The target is a GGDEF domain-containing protein from Acinetobacter baumannii.

Target sequence: MQRDDDAIISKKSRNYLVAHHLDIDHFKKINDIYGHHQGDQVLIEIARCLSENLRNEDIIGRFGGEEFILLLPHTDIIQAEKIAERCRQALQELTIFNNQNIQIHVSASFGISSSAFANDPYLVIRQADQALYAVKASGRNQVRTFHQLPQIKSI

Starting minibinder sequence: MKARLRFRSLDPYHPEGEKEERYDIVFVFVDENNNVVNEIVFRGLTEKEAIEVLFEMAGLAAVSEIDDVEEFIKKIKEKFPFR

The two are predicted to dock like this:
């Protein structure tokens, strides 16, 4: 018990926990074009692709209909951006075929926050969602963190 | 045997007559060959409870290996006693 408490309740671990909030770009169109059964298969393939690009200690799960949440322990924001960008590229290159062998193209948008920006897990998730919203408003298929991003090009 | 914690699923649903979503969460323990050797399940969580469980378990995933899965499950269930 005491050894487990020391290992489990590391303040350092919580200070570097990064939450990714991601959404599959134009998923409604995929369902509209190919049907909901195909949309469900697309989500399965996306989850598989994401899992193959994450570390063993990383946690990935569905949060809501077509959204995913990623939790990356011991990961600073620079590393989290690299991991998200690797996932984004893997999804963009993912090959999915419907039951008529027609290729379905997918991409995803990522919003990132971390415990470095807030101690409250709920607020960290909301910050990641705000970053995701900004990605969707600026063209999708991108990665963005909650703090101010290089998108401010006058600097 | 060394086991690692993996998030398996987060399943939202609406109980009949309630307006707020509930969540069931499944975590699995895998060995070095990625075979599932055990699981831990939370049922009927509110959104806030689900987020708390997710963040705690993500922090515990930073602990690289688990020697006693049954004791680990017991400790986690004690921390989240709402089941």

All structures and outcomes here come from computational prediction, and real binding may differ.

## Mutant 1: R6I/E56K

What happens when R6I/E56K removes one binder charge and reverses another? The mutant is inferior to the starting design by the score. Position 6, on the first strand, only grazes target N56 with either side chain. On the first helix, E56 forms a salt bridge with target R14, whereas K56 finds no lasting partner, and the binder shifts. Placing lysine near arginine may contribute to the loss.

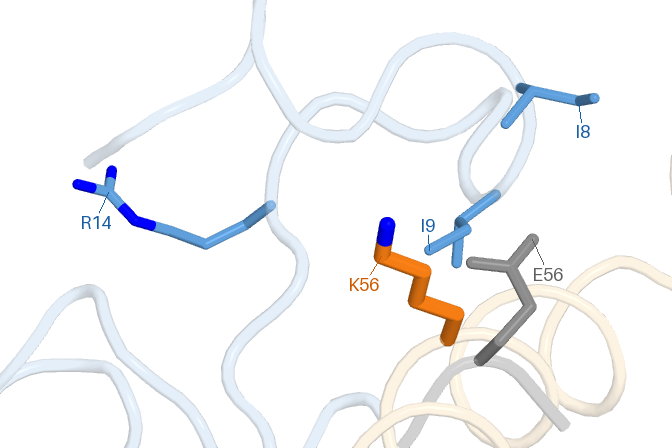
E56K near target I8, I9 and R14, with the old side chain gray, the new one orange and target residues blue. In every panel, a dashed line is a polar contact in that particular model; the description keeps to bonds found in a majority of the models.

## Mutant 2: L10Y/F55I

How does L10Y/F55I fare, enlarging one side chain and shrinking another? By the score, it is inferior to the start. On the binder's first strand, L10 rests against target F63, and Y10 adds G61, R62 and a hydrogen bond to the R62 backbone. On the first helix, F55 nestles among target L17, L71, P121, V124 and I125, while I55 reaches only P121, Y122 and I125. Underfilling this hydrophobic pocket probably outweighs the strand's gains.

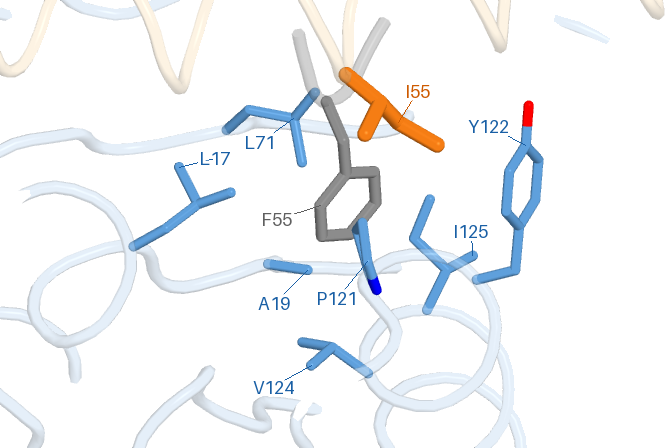
F55I among target L17, L71, P121, Y122, V124 and I125.

## Mutant 3: E47Q/L54V

What follows from E47Q/L54V, both on the binder's first helix? The score rates it inferior to the start. E47 lies against target Y122 and pairs with R126, but neutral Q47 merely brushes F63. V54 settles against target L71, which L54 only skims, along with I59. Binder E56 also loses its salt bridge to target R14. The vanished contacts could matter, as could valine's weaker preference for helices.

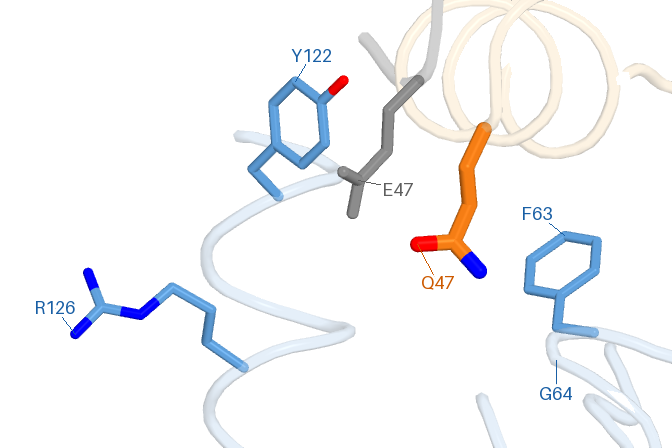
E47Q near target F63, Y122 and R126.

## Mutant 4: A58E/A61K

What if A58E/A61K turns two alanines of the first helix into charged residues? The result is inferior by the score, and the binder cannot be placed reliably. Binder A58 normally sits against target I59 and L71, and A61 just reaches target E57. Lysine might complement that glutamate, but pressing E58 against hydrophobic side chains is likely to be costly.

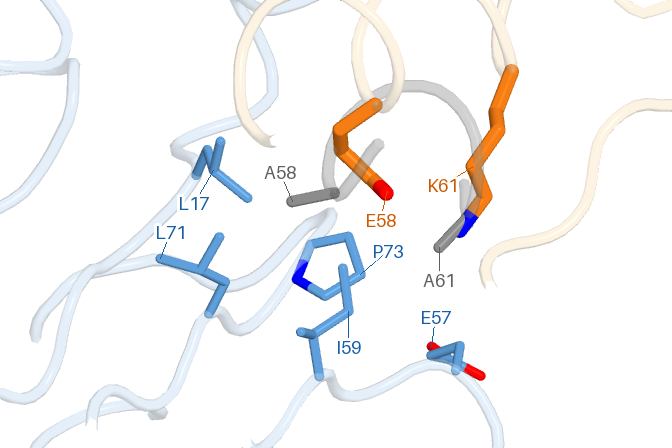
A58E/A61K near target L17, E57, I59, L71 and P73.

## Mutant 5: K48R/D67E

Does K48R/D67E matter, given that both charges are preserved? It proves superior by the score and becomes the running best. On the first helix, K48 has no consistent contact, whereas R48 forms a salt bridge with target D120 and lies against Y122. Arginine's broad, flat tip suits both an acid and an aromatic ring, making it the likelier contributor, since loop position 67 stays clear of the target. Binder L10, meanwhile, slips off target F63.

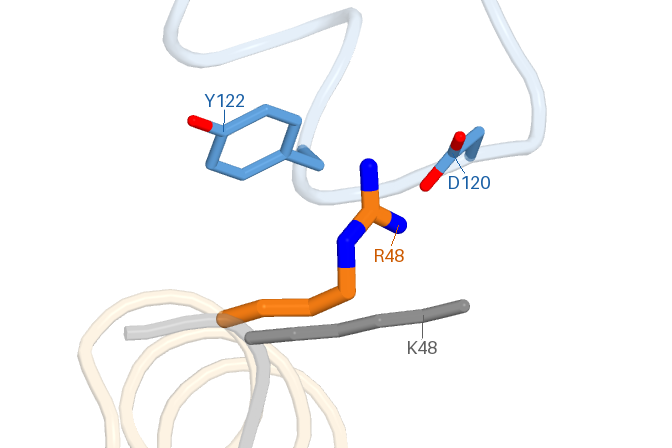
K48R beside target D120 and Y122.

## Mutant 6: N38D/G44D

What do two aspartates, N38D/G44D, do on the binder's third strand? The mutant is level with the running best by the score and is not kept. Neither position engages the target before or after, which fits the indifferent result. Binder E47 regains a salt bridge with target R126, without evident benefit.

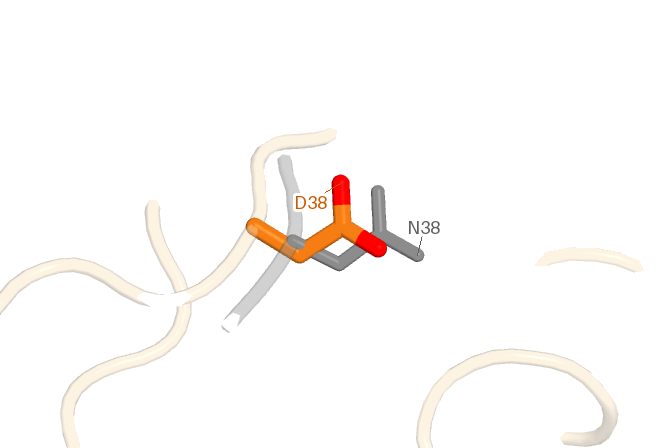
N38D, with no target residue close enough to be drawn.

## Mutant 7: F55P/E56P

How does the first helix respond to F55P/E56P? This mutant is far inferior by the score, with no dependable placement on the target. It gives up both the F55 ring in the hydrophobic pocket and the E56 salt bridges, currently to target K12 and R14. Proline also lacks the backbone hydrogen that helices need, so two in succession probably distort the binding surface.

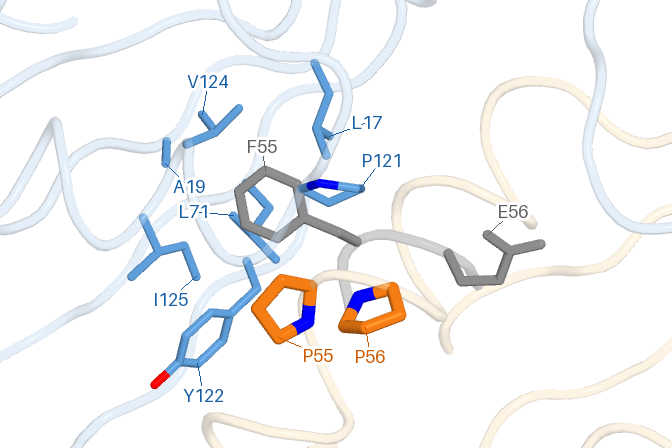
F55P/E56P near target L17, L71, P121, V124 and I125.

## Mutant 8: L10M/F55Y

What comes of the conservative pair L10M/F55Y? By the score, it is inferior to the running best. Binder M10 adds target F63 to the G61 contact of L10, and binder R6 settles against target N56. Y55, however, keeps L17 and P121 while losing L71, V124 and I125, and binder F72 and K75 leave target I8. Tyrosine's hydroxyl may be too polar or too long for the pocket.

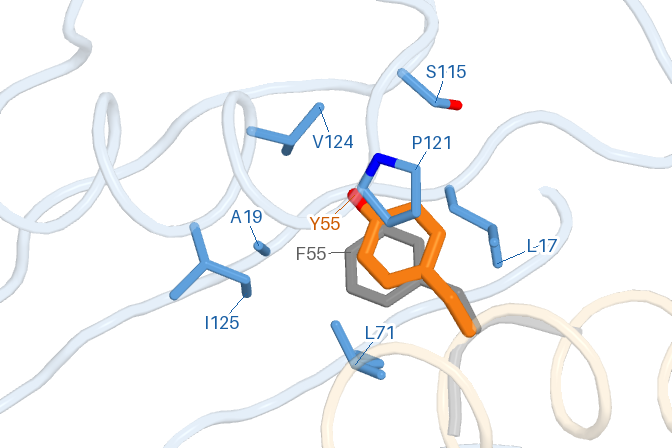
F55Y among target L17, L71, P121, V124 and I125.

## Mutant 9: A58V/L60I

What about two branched side chains on the first helix, A58V/L60I? The score finds it comparable to the running best, which stays. Binder V58 extends the alanine's contact with target I59 to L71 and P73. I60 gives up the leucine's contact with target I9, and binder F72 and K75 leave target I8. The gains and losses may simply cancel.

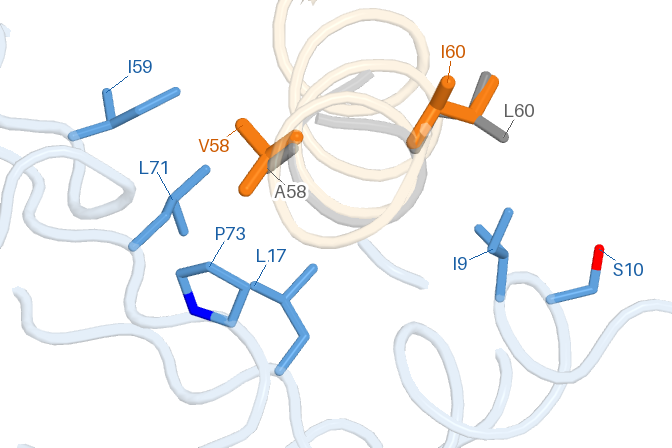
A58V/L60I near target I9, I59, L71 and P73.

## Mutant 10: F55Y/A58L/A62R

What happens when F55Y/A58L/A62R enlarges three residues along the first helix? The design is far inferior by the score. Y55 again holds only target L17 and P121. L58 adds target L71 to I59, but R62 loses the alanine's contact with target P73. The binder shifts, separating its F27 from target I59 and its F72 and K75 from target I8. Together, the larger residues may keep the helix from seating closely.

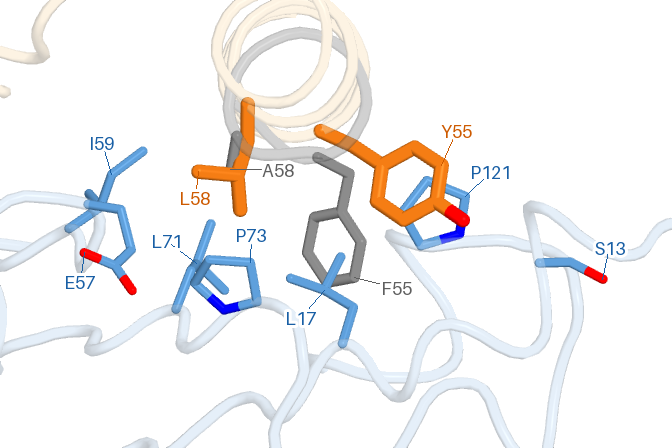
F55Y/A58L near target L17, I59, L71, P73 and P121.

## Mutant 11: L10I/E47K

How does L10I/E47K compare with the running best? The two are about equal by the score, and neither substitution is retained. Binder I10 touches target F63 as well as G61. K47 keeps the glutamate's contact with target F63 but loses Y122, the binder moves, and its K75 leaves target I8. Tolerance of this charge reversal suggests that position 47 does not need an acid.

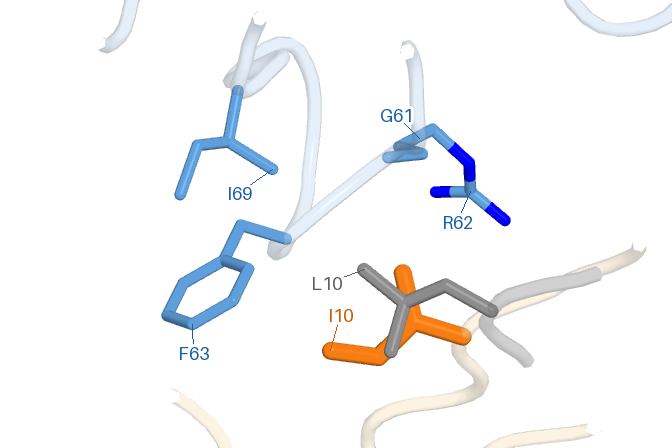
L10I near target G61, R62, F63 and I69.

## Mutant 12: E21R/E47M/L60Y

What results from E21R/E47M/L60Y, spread over a loop and the first helix? It is superior by the score, and all three substitutions enter the running best. Binder Y60 lies against target I8, where L60 meets I9. R21 skims target F63, G64 and G65, rather than G64 alone, while M47 loses the glutamate's contacts with F63 and Y122. Binder L10 and P12 close onto target F63, although binder K75 leaves I8. Better coverage of these hydrophobic residues may help, but no single substitution can be credited.

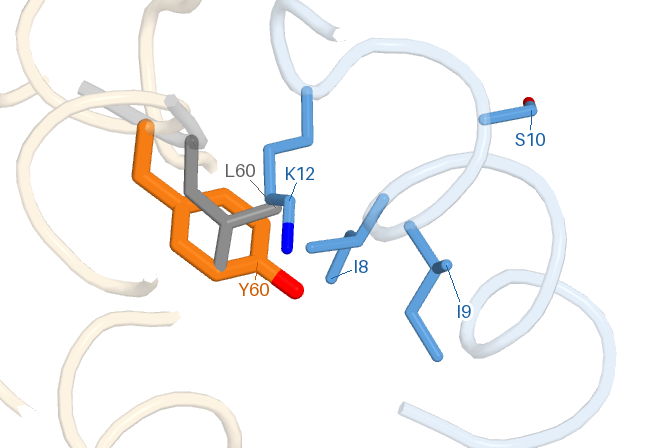
L60Y near target I8, I9, S10 and K12.

## Mutant 13: F7Y/A58P

What is the effect of F7Y/A58P, one in a strand and one in a helix? By the score it is far inferior, and its position on the target becomes uncertain. In the running best, binder F7 covers target I59, I60 and G61, and A58 touches target L17. Proline probably disrupts the helix near F55, though the added hydroxyl at position 7 could also hurt.

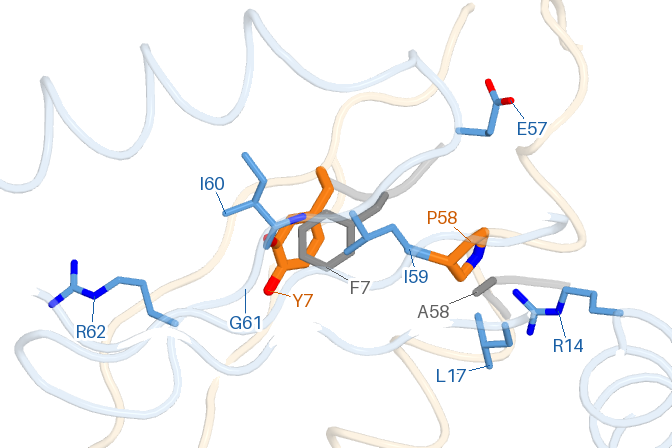
F7Y/A58P near target L17, I59, I60 and G61.

## Mutant 14: L54M/F55Y

How do the neighboring substitutions L54M/F55Y fare? The score marks the pair as inferior to the running best. Binder M54 rests on target F63 and L71, where leucine only grazes I59 and L71, and binder M47 also reaches F63. Y55 retains target L17, P121 and V124 but loses L71 and I125. Tyrosine's repeated loss of contacts suggests a pocket better matched to phenylalanine.

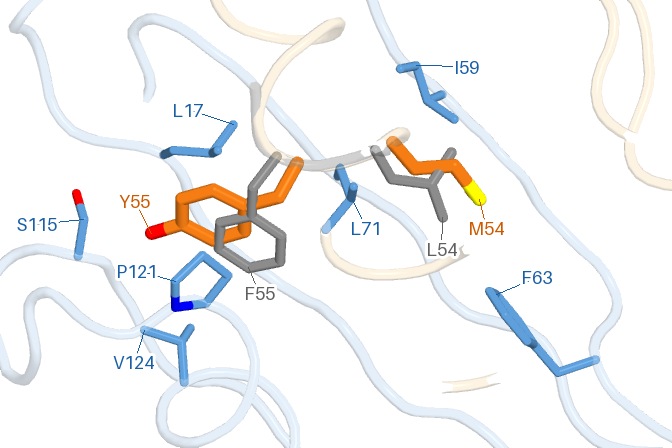
L54M/F55Y near target L17, F63, L71, P121 and V124.

## Mutant 15: R48V/F72Y

What changes with R48V/F72Y, one substitution in each helix? This design is inferior by the score. Binder V48 stays against target Y122 and gains a backbone hydrogen bond to it, but cannot reproduce the arginine's salt bridge with target D120. Binder M47 and L54 pick up target F63. Position 72 has no persistent target contact either way, so the lost arginine is the more visible explanation, although Y72 could disturb the binder's own fold.

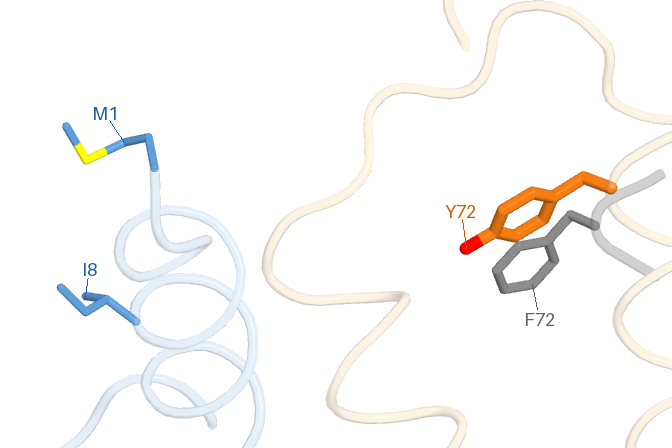
F72Y near target M1 and I8.

## Mutant 16: L54F/E56W

What do two aromatic rings, L54F/E56W, bring to the first helix? The outcome is far inferior by the score. Binder F54 presses against target I59, F63 and L71, and W56 meets target I9, where E56 currently has no stable partner. The binder shifts, and although its A58 gains target I59, its F27, I51 and F55 lose target I59, P121 and V124, respectively. The new bulk seems to displace established packing.

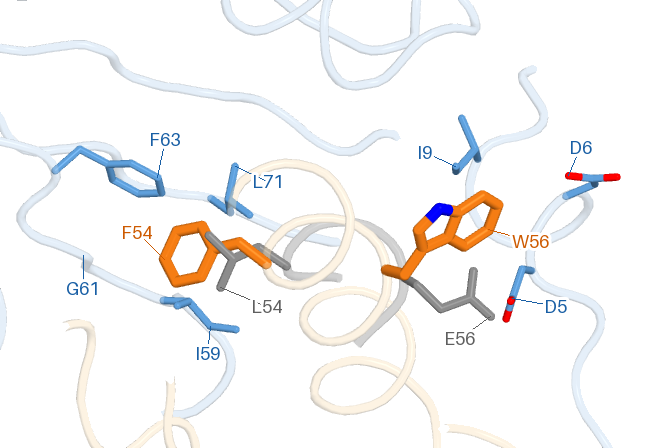
L54F/E56W near target I9, I59, F63 and L71.

## Mutant 17: H14I/A61T

Does H14I/A61T make a difference? The mutant is superior by the score and takes over as the running best. Loop position 14 stays off the target as either residue. On the first helix, A61 only brushes target E57, whereas T61 packs against it and hydrogen-bonds to its backbone, and binder A58 gains target L71. A small hydroxyl-bearing side chain appears to suit this polar spot, though an indirect contribution from I14 remains possible.

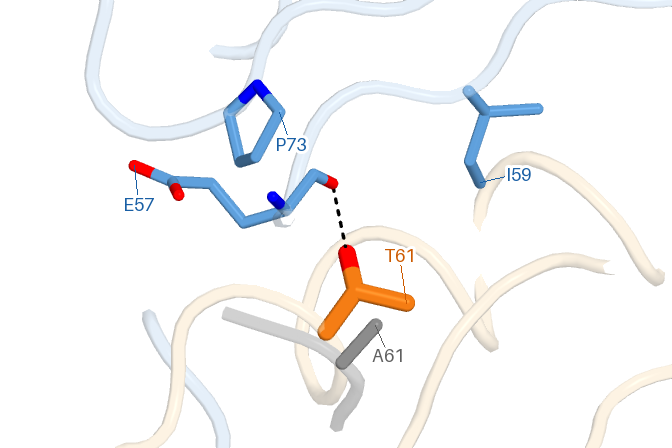
A61T near target E57, I59 and P73.

## Mutant 18: F7Y/E67Y

How does the running best take two tyrosines, F7Y/E67Y? The result is inferior by the score. Binder Y7 keeps target I59 and I60 and hydrogen-bonds to the I60 backbone, but loses G61. Loop residue E67 only skims target K11, while Y67 spreads over A7 through S10, with a backbone hydrogen bond to I8. Binder L54, V63 and S64 also gain contacts, whereas binder M47, A58 and A62 lose target Y122, L71 and H74, respectively. With so many gains, the contacts do not clearly explain the decline.

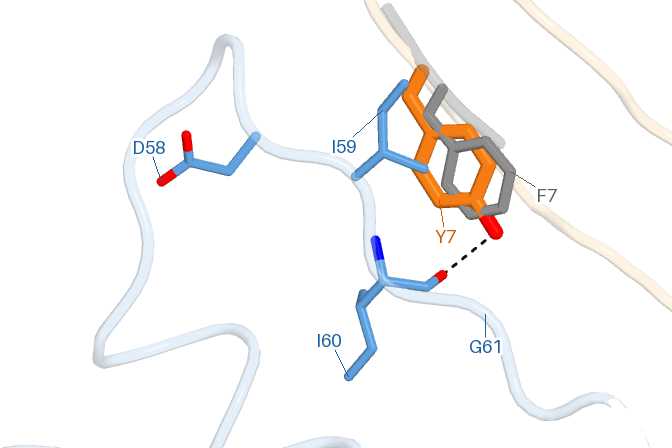
F7Y beside target D58, I59, I60 and G61.

## Mutant 19: R48L/F72P

Where does R48L/F72P leave the design? By the score, it is inferior to the running best. Binder L48 touches target Y122, as R48 does. On the second helix, F72 lightly meets target I8 and I9, while P72 has no lasting contact. The binder shifts, its L54 gains target F63, and its F7, M47 and E56 lose target G61, Y122 and K12, respectively. Proline may deform the helix, and leucine removes the charge near target D120.

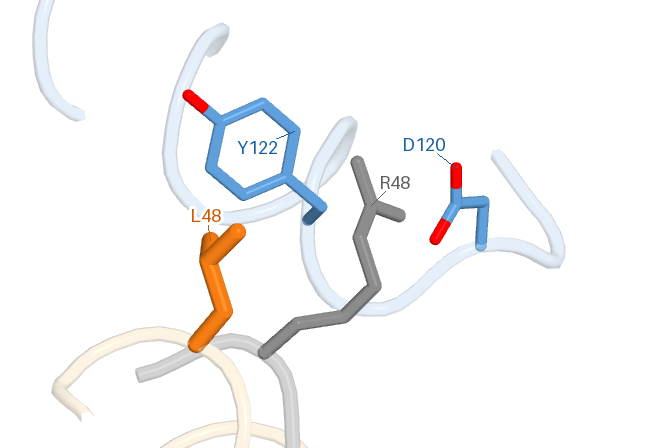
R48L beside target D120 and Y122.

## The resulting design

The best design overall is mutant 17, which carries H14I/E21R/E47M/K48R/L60Y/A61T/D67E. It is far superior to the start by the score, and its interface is predicted with confidence.

Final sequence: MKARLRFRSLDPYIPEGEKERRYDIVFVFVDENNNVVNEIVFRGLTMREAIEVLFEMAGYTAVSEIEDVEEFIKKIKEKFPFR

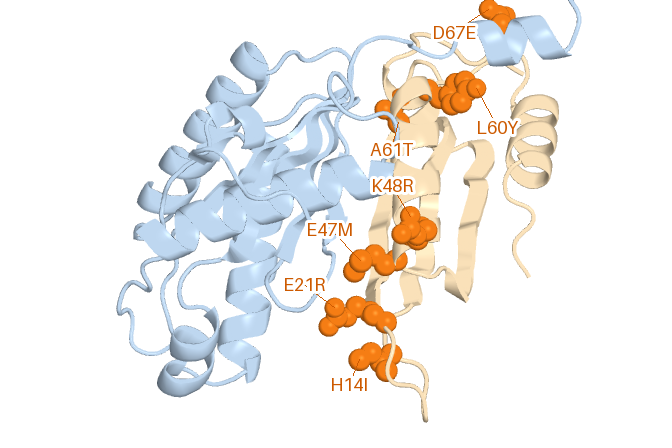
The whole final complex, with the target pale blue, the binder pale orange and side chains that differ from the start as orange spheres.

## What this target wants

The predictions favor a hydrophobic center on the binder's first helix. F55 fills the pocket of target L17, L71, P121, V124 and I125, supported by binder I51 and a small nonpolar residue at 58. Alongside, binder F7 covers target I59 through G61, while binder L10, P12 and Y23 gather around target F63.

At the edges, the favored designs have arginine at 48 by target Y122 and D120, although its salt bridge is not always present. They also have tyrosine at 60 against target I9 and K12, threonine at 61 bonding to the target E57 backbone, and alanine at 62 against target P73 and H74. Binder E56 and K75 pair with target K12 and D5, while position 47 is more permissive.

The predictions argue against replacing F55, F7 or L54, putting proline in the helices, placing a charge at 58, or crowding the first helix with large residues. Substitutions always come in groups here, so these individual preferences are inferences. Across them, preserving the central fit appears to matter more for predicted binding than adding contacts.